# Mutating an antibody against a PRC-barrel protein

The starting design is an antibody Fv seated on an acidic surface of a PRC-barrel domain-containing protein from Alphaproteobacteria.

Target: MNKFAPFLFGSALLLSACNDQEEQVEDRIEEQAEQSAQESGDTPVALGLTERQLLDAEILAADGTELGDVEAVTKDADGNATELLIEVEDSDPDRYVTIPIDGLTVTTRGNDTDLSSEMTMEDIGSLPDAQIQ

Starting design: VH: QVQLVQSGAEVKKPGASVKVSCKASGYDFSSKRMNWMRQAPGQGLEWMGWIRARSGRTTYADKFQGRVTFTLDTSISTAYMELSRLRSDDTAVYYCARRRPKLGSPSSSTIWGQGTLVTVSS VL: DVVMTQSPLSLPVTLGQPASISCRSSQSLLTSNGKTLLHWYLQKPGQSPQLLIYEASKRFSGVPDRFSGSGSGTDFTLKISRVEAEDVGVYYCMQSLNRQWTFGQGTKLEIK

The two are predicted to dock like this:
Amino acid sequence: MNKFAPFLFGSALLLSACNDQEEQVEDRIEEQAEQSAQESGDTPVALGLTERQLLDAEILAADGTELGDVEAVTKDADGNATELLIEVEDSDPDRYVTIPIDGLTVTTRGNDTDLSSEMTMEDIGSLPDAQIQ
Amino acid sequence: QVQLVQSGAEVKKPGASVKVSCKASGYDFSSKRMNWMRQAPGQGLEWMGWIRARSGRTTYADKFQGRVTFTLDTSISTAYMELSRLRSDDTAVYYCARRRPKLGSPSSSTIWGQGTLVTVSS
Amino acid sequence: DVVMTQSPLSLPVTLGQPASISCRSSQSLLTSNGKTLLHWYLQKPGQSPQLLIYEASKRFSGVPDRFSGSGSGTDFTLKISRVEAEDVGVYYCMQSLNRQWTFGQGTKLEIK
């Protein structure tokens, strides 16, 4: 009867397990980032911004060119954001890089909070690929 | 398995609005863009825009600006497309689509919903 | 706004013969990262579009080698060296600059 249900990971559960294995590193990054933002709540972590605000931001070059989206925030032992994981704009396949919080400034447009960088897309192109696991 | 499941077919009169849903399962909904397309009978694909799931930011194709609204309910992993002031030439199959959530896959490798037929007739 | 123009719009082909589809964009699809964001999709009858070629010339995993893409800048070509019955459907070129998608009108390939 029903005690078999979890054990009966039959064809459907096996297919689900195989599908879970193919849904990979990006899902883990997203889950970890969401959990971290929820844990830090309304506490600012850098530039007067909360972790949620950083995760929702885009990175812009000085001329307004989009450089990428923030995907994760790295914090130090005191809970201050030190680095951002960025999904590079127009990359294909997806390319991720890490950039420091230092040197970023806050830019607002309506209700959107973004981050401006003095880096160019060429500078982003010269960064090493982030270690994604 | 990642899936996008859309709401069922709808029949509308000119001047009405339609709201199509797109429910995501099998992945974290919160960080990626959901694209909306449509395909009129016998016609090609037409991009309508996207919504970024985490922030709710939107971009609308110029043709639809002012008539289309994308929204989210992240608690149930569902995106919505509402098209207002419908005309007969809005009759089409509407699709949601997003990039495949596999690291290293090209962003052009996409997962599509099954489509929702919206018929606008007098 | 980028305009994508395909030709021909209808392509009847005899089995085993080559086919060629052209796509032109209103502006260059080359990014500052050196990538060309032009892609080819096949929509088989009753199915959603499936990726064939990405970045102008890269064949997606599992796509037969009879499909090839070429071109740069604004002019692109998809070639099928020997058309098979399973190749029937509508072919679209698509550009993805700045995460904004534009499809060509589509080319309906049919076995004559």

Numbering runs sequentially along each chain. Heavy-chain Arg33, Arg52 and Arg57 and light-chain Arg99 form salt bridges around target Glu58 and Asp69. The CDR-H1 loop meets target Glu30, while CDR-H3 reaches target Glu26 and Asp94.

All structures and effects here are computed, not measured. Each candidate is made from and compared with the template, the best design so far.

## Heavy-chain Lys102Gly and Pro106Gly

Are these CDR-H3 glycines harmful or helpful to the complex?

Prediction: Helpful. This candidate becomes the template.

Position 102 gives up its contact with target Gln24, while Gly106 gains a backbone hydrogen bond to target Asp92, which proline only grazes. Added flexibility may let the loop settle, though neither mutation is tested alone.

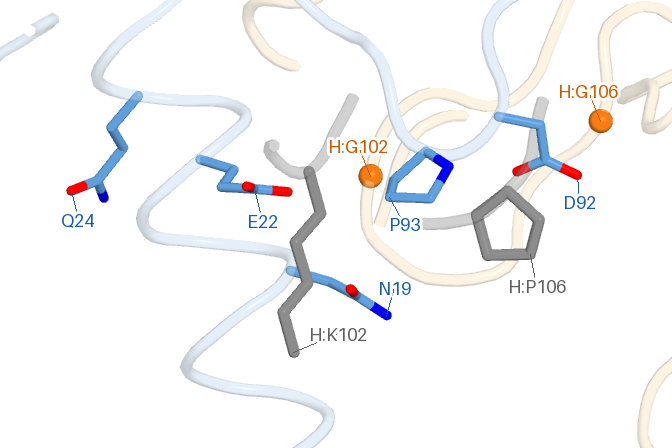
Heavy-chain Lys102Gly and Pro106Gly near target Gln24 and Asp92, with old side chains gray, new ones orange and target residues blue. Throughout, dashed lines are the polar contacts of just the one model drawn; only those that persist from model to model count as bonds in the text.

## Heavy-chain Leu103Ser and light-chain Thr31Leu

Should we expect this pair to leave binding intact, or change it?

Prediction: Change it, for the worse. The template stays.

Heavy-chain position 103 hardly engages the target either way, and Leu31 in CDR-L1 now rests against target Asp90. Covering a carboxylate with hydrocarbon could be costly, but the contacts leave the cause open.

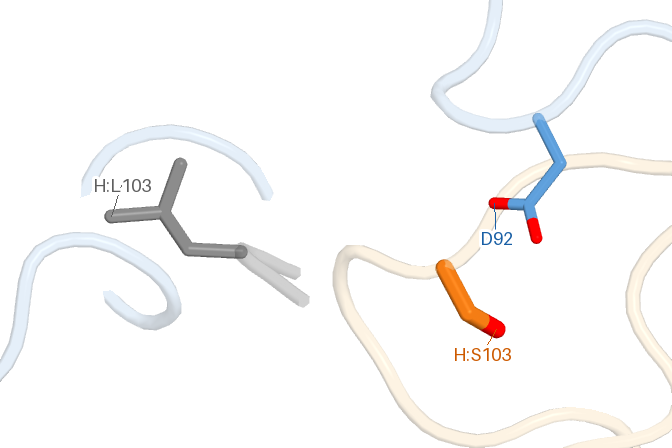
Heavy-chain Leu103Ser near target Asp92, with the old binder overlaid on the new pose.

## Heavy-chain Arg52Leu and Gly102Arg, light-chain Arg99Gln

Do these mutations cost us anything in binding?

Prediction: Yes, a great deal. None is kept.

In the template, Arg52 in CDR-H2 pairs with target Asp69 and Glu71, and Arg99 in CDR-L3 with target Asp69 and Glu89. Neutral replacements cannot form those salt bridges. The candidate has no reliable pose, so this explanation is an inference.

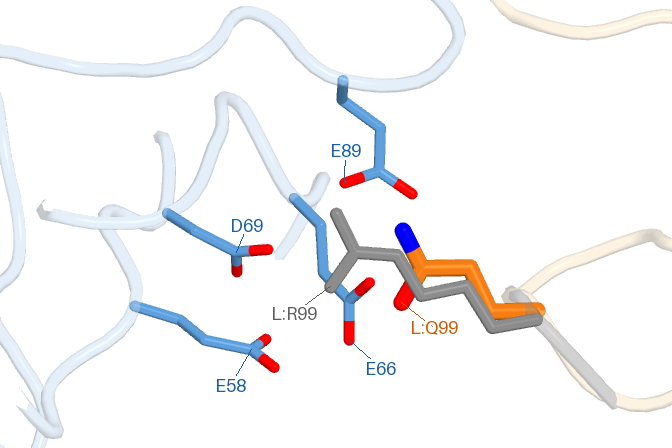
Light-chain Arg99Gln overlaid on the template's pose near target Asp69 and Glu89.

## Heavy-chain Asp28Thr, Pro101Ser and Leu103Gly

True or false: relative to the template, this trio would favor binding.

Prediction: False; binding is about the same. The template stands.

Thr28 in CDR-H1 removes a negative charge beside target Asp27 and hydrogen-bonds to target Glu31. In CDR-H3, Ser101 bonds to target Glu23 and Glu26, while position 103 remains peripheral. These added contacts do not explain the flat result.

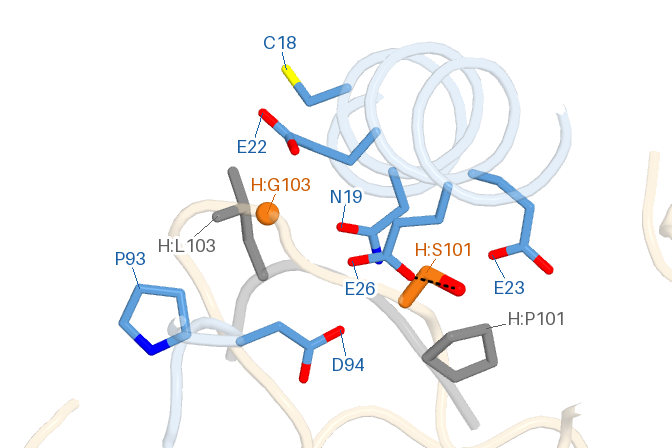
Heavy-chain Pro101Ser and Leu103Gly near target Glu22, Glu23 and Glu26.

## Heavy-chain Arg33Trp and light-chain Arg99Ser

Does replacing these arginines compromise recognition?

Prediction: Yes, severely. Both arginines stay.

Arg33 in CDR-H1 bridges target Glu58 and Asp69, sharing the latter with light-chain Arg99. No dependable pose emerges, plausibly because neither tryptophan nor serine offsets this cluster's negative charge.

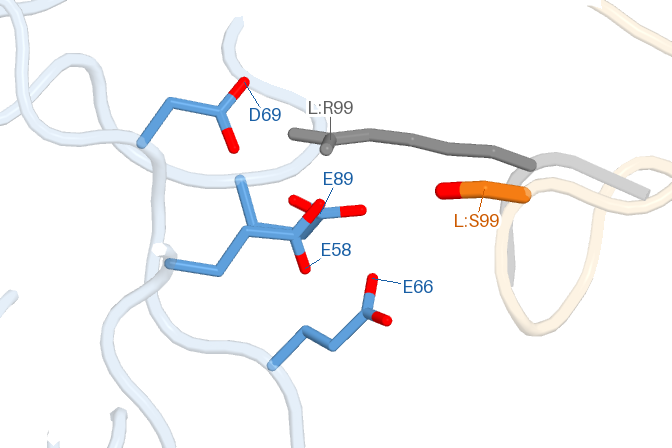
Light-chain Arg99Ser overlaid on the template's pose near target Glu58, Asp69 and Glu89.

## Heavy-chain Ser31Thr and Arg54Tyr

Do these mutations help or harm the complex?

Prediction: They harm it greatly and are dropped.

Ser31 in CDR-H1 makes little contact, but Arg54 in CDR-H2 pairs with target Glu30 and Glu71 and bonds to the target backbone at Leu55, Val70 and Glu71. Tyrosine probably cannot reproduce that network, although the candidate's placement is uncertain.

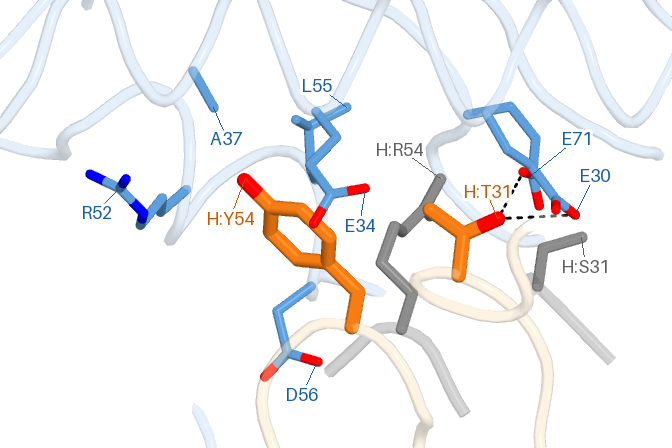
Heavy-chain Ser31Thr and Arg54Tyr near target Glu30, Leu55 and Glu71.

## Heavy-chain Ser30Thr, Pro101Ser and Ser105Gln

Should binding hold steady with this trio, or change?

Prediction: Change, for the better. All three enter the template.

Thr30 in CDR-H1 turns a glancing contact with target Glu30 into packing and a hydrogen bond. CDR-H3 positions 101 and 105 remain marginal. The pose also shifts, costing heavy-chain Lys32 and Arg99 salt bridges, so Thr30 is only a possible contributor.

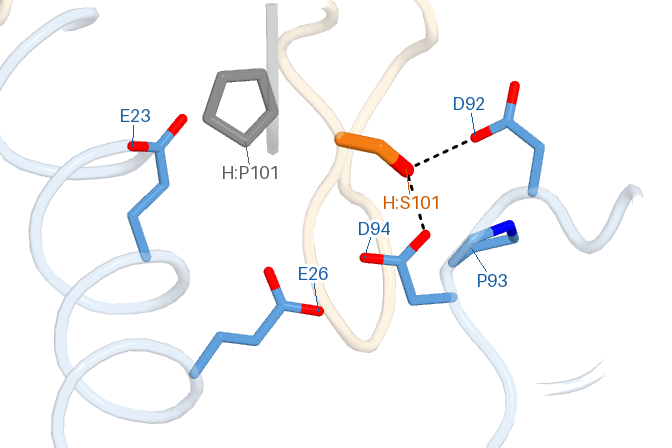
Heavy-chain Pro101Ser near target Glu23, Glu26 and Asp94.

## Heavy-chain Gly102Arg, light-chain Ser32Asn and Ser61Met

Is there a binding cost to these mutations?

Prediction: Yes, a large one. The template is unchanged.

Arg102 keeps glycine's backbone bond to target Asp94 and adds bonds to target Asn19 and Glu22. Light-chain position 32 still meets target Met121, and position 61 still skims target Leu15. Nothing here clearly accounts for the loss.

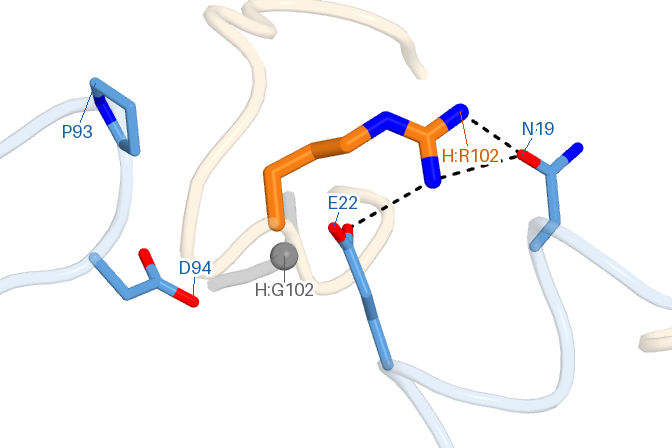
Heavy-chain Gly102Arg near target Asn19, Glu22 and Asp94.

## Heavy-chain Gly102His and light-chain Asn98Thr

True or false: this pair would strengthen binding.

Prediction: False; it weakens binding sharply and is set aside.

Gly102 in CDR-H3 and Asn98 in CDR-L3 bond through their backbones to target Asp94 and Asp90, respectively. A bulky ring or a branched side chain might disturb these loops, but there is no trustworthy pose to check.

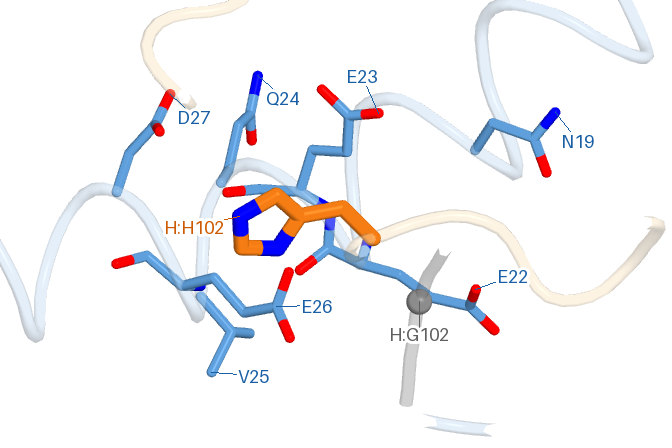
Heavy-chain Gly102His overlaid on the template's pose near target Glu22 and Glu26.

## Heavy-chain Arg52Lys and Arg57Phe

Do these CDR-H2 mutations compromise recognition?

Prediction: Yes, badly. Neither carries forward.

Arg52 pairs with target Asp69, and Arg57 with target Glu58, Asp112 and Asp114. Lysine keeps the charge without arginine's broad hydrogen-bonding group, while phenylalanine offers neither. Either loss could explain why the candidate cannot be placed confidently.

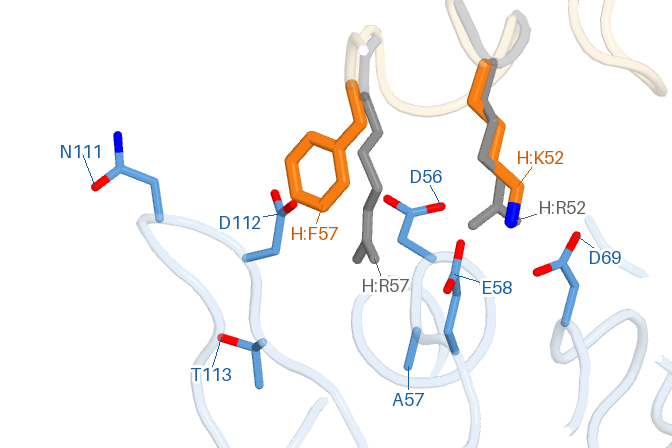
Heavy-chain Arg52Lys and Arg57Phe overlaid on the template's pose near target Glu58, Asp69 and Asp112.

## Heavy-chain Asp28Thr and Leu103Ser

Are these hydroxyl side chains harmful or helpful?

Prediction: Helpful. Both join the template.

Thr28 replaces a like-charge encounter with target Glu31 with a hydrogen bond. Ser103 trades leucine's packing against target Val25, Glu26, Asp94 and Tyr96 for hydrogen bonds to target Glu22. Each mutation appears earlier in a candidate that brings no gain, so context probably matters.

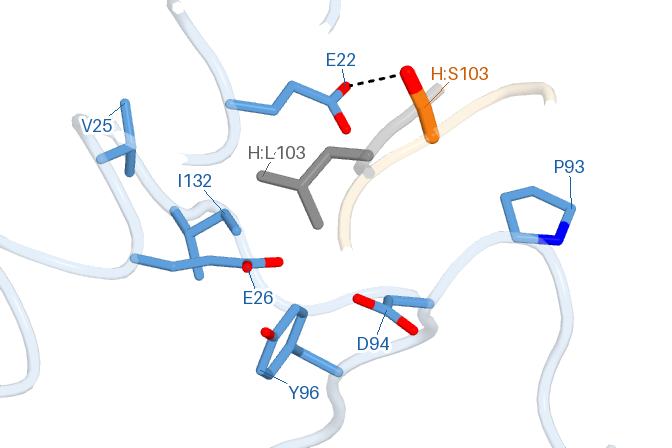
Heavy-chain Leu103Ser near target Glu22, Val25 and Tyr96.

## Heavy-chain Tyr27Arg and light-chain Leu97Tyr

Should we expect this pair to preserve binding, or alter it?

Prediction: Alter it, much for the worse. The template stays.

Arg27 gains a salt bridge to target Asp27, but its CDR-H1 neighbors Thr28 and Thr30 lose hydrogen bonds to target Asp27 and Glu30. Tyr97 in CDR-L3 finds no steady partner. The disrupted bonds may outweigh the new pairing.

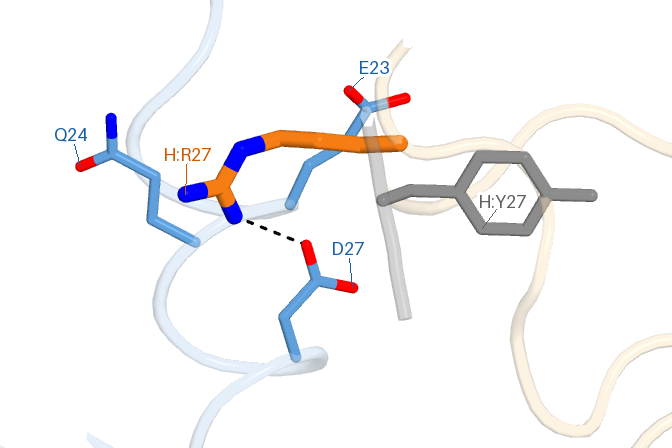
Heavy-chain Tyr27Arg near target Glu23 and Asp27.

## Heavy-chain Arg33Lys and Ser103Glu

Does this combination cost any binding?

Prediction: Yes, binding weakens. Neither mutation is kept.

Lys33 retains the bridge to target Asp69 but misses target Glu58. Glu103 forfeits serine's bonds to target Glu22, and heavy-chain Gly102 loses its bonds to target Asp94. Shorter reach and charge repulsion are both plausible causes.

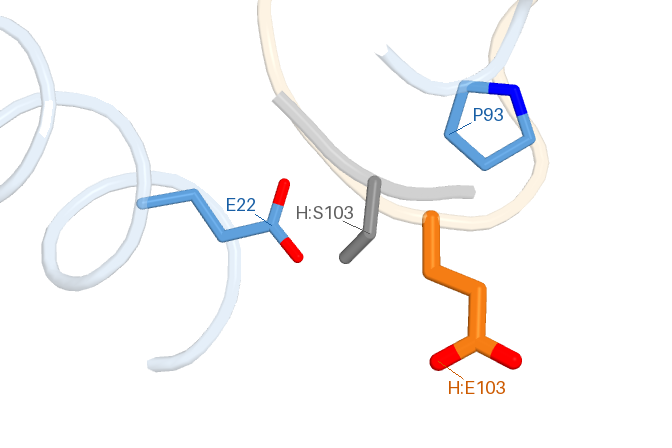
Heavy-chain Ser103Glu near target Glu22 and Pro93.

## Heavy-chain Thr28Arg and Arg99His

True or false: these mutations would improve on the template's binding.

Prediction: False; they disfavor binding and are dropped.

Arg28 exchanges threonine's hydrogen bonds for salt bridges to target Asp27 and Glu30. In CDR-H3, His99 loses arginine's bridges to target Glu87 and Asp94, and the pose moves. Charge added in one loop apparently fails to replace charge removed from another.

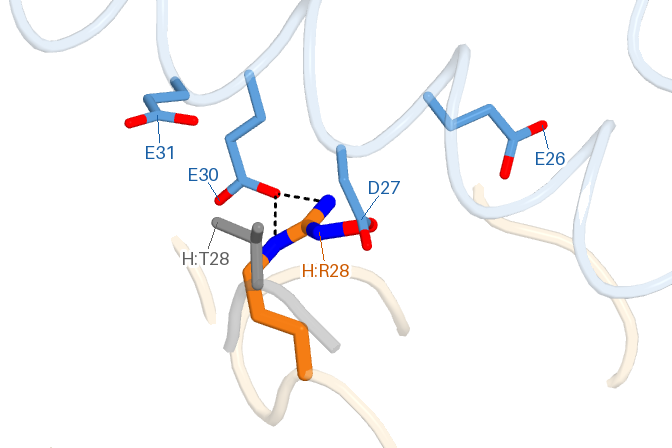
Heavy-chain Thr28Arg near target Asp27, Glu30 and Glu31.

## Heavy-chain Arg52His and Arg57His

Does recognition suffer with these CDR-H2 histidines?

Prediction: Yes, greatly. The arginines remain.

Histidine is shorter and mostly neutral, so it probably cannot sustain the arginines' bridges to target Glu58, Asp69, Asp112 and Asp114. The modelled pose is too uncertain to confirm this.

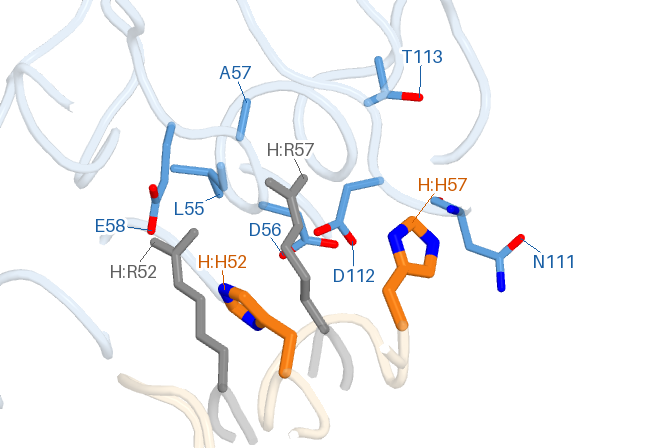
Heavy-chain Arg52His and Arg57His overlaid on the template's pose near target Glu58 and Asp112.

## Heavy-chain Thr30Ser and Ser101Arg

Is this pair helpful or harmful to the complex?

Prediction: Very harmful. The template stands.

Ser30 loses threonine's packing and hydrogen bond with target Glu30. Arg101 swaps serine's bonds to target Glu23 and Glu26 for bridges to target Asp27 and Glu30, while heavy-chain Lys32 and Arg54 lose bridges to that helix. The new arginine may compete with existing partners.

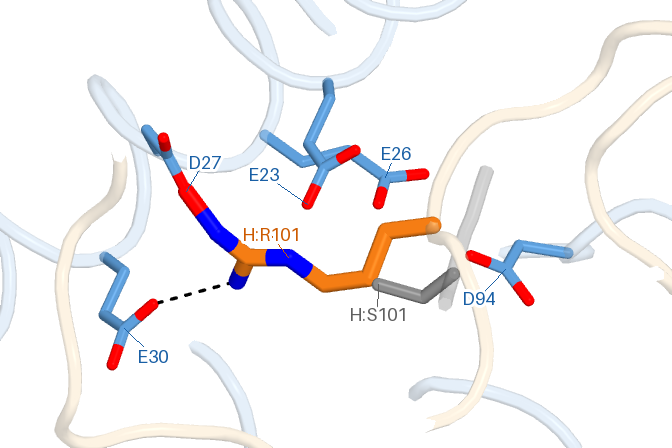
Heavy-chain Ser101Arg near target Glu26, Asp27 and Glu30.

## What this target wants

The best design carries heavy-chain Asp28Thr, Ser30Thr, Pro101Ser, Lys102Gly, Leu103Ser, Ser105Gln and Pro106Gly, and is predicted to bind far better than the start.

Final design: VH: QVQLVQSGAEVKKPGASVKVSCKASGYTFTSKRMNWMRQAPGQGLEWMGWIRARSGRTTYADKFQGRVTFTLDTSISTAYMELSRLRSDDTAVYYCARRRSGSGQGSSSTIWGQGTLVTVSS VL: DVVMTQSPLSLPVTLGQPASISCRSSQSLLTSNGKTLLHWYLQKPGQSPQLLIYEASKRFSGVPDRFSGSGSGTDFTLKISRVEAEDVGVYYCMQSLNRQWTFGQGTKLEIK

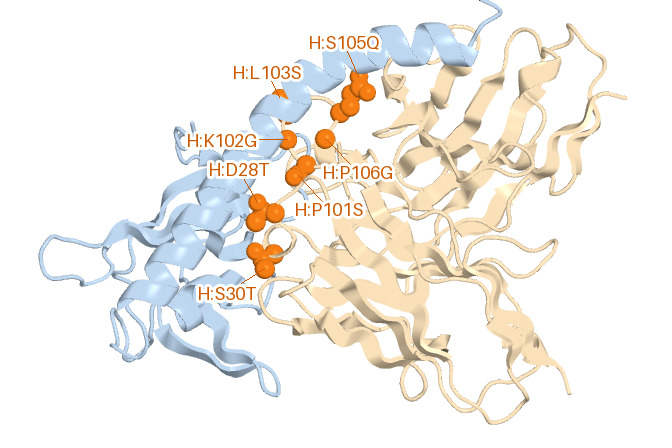
The final complex, with the target pale blue, the binder pale orange and mutated side chains as orange spheres.

The predictions favor keeping arginine at heavy-chain 33, 52 and 57 and light-chain 99, around target Glu58 and Asp69. They also favor heavy-chain Arg54, which engages both carboxylates and target backbone, and heavy-chain Arg99 opposite target Glu87 and Asp94.

Along the target's acidic helix, from Glu22 to Glu31, they favor small hydrogen-bonding side chains: threonine at heavy-chain 28 and 30, and serine at 101 and 103. Glycine appears to suit heavy-chain 102 and 106, near the target loop holding Asp92 and Asp94.

The predictions discourage replacing the established arginines, enlarging heavy-chain 102 or making heavy-chain 103 acidic. Extra positive charge is no shortcut, since every candidate that introduces an arginine fares worse. Because the mutations always come in groups, each single-position preference remains an inference.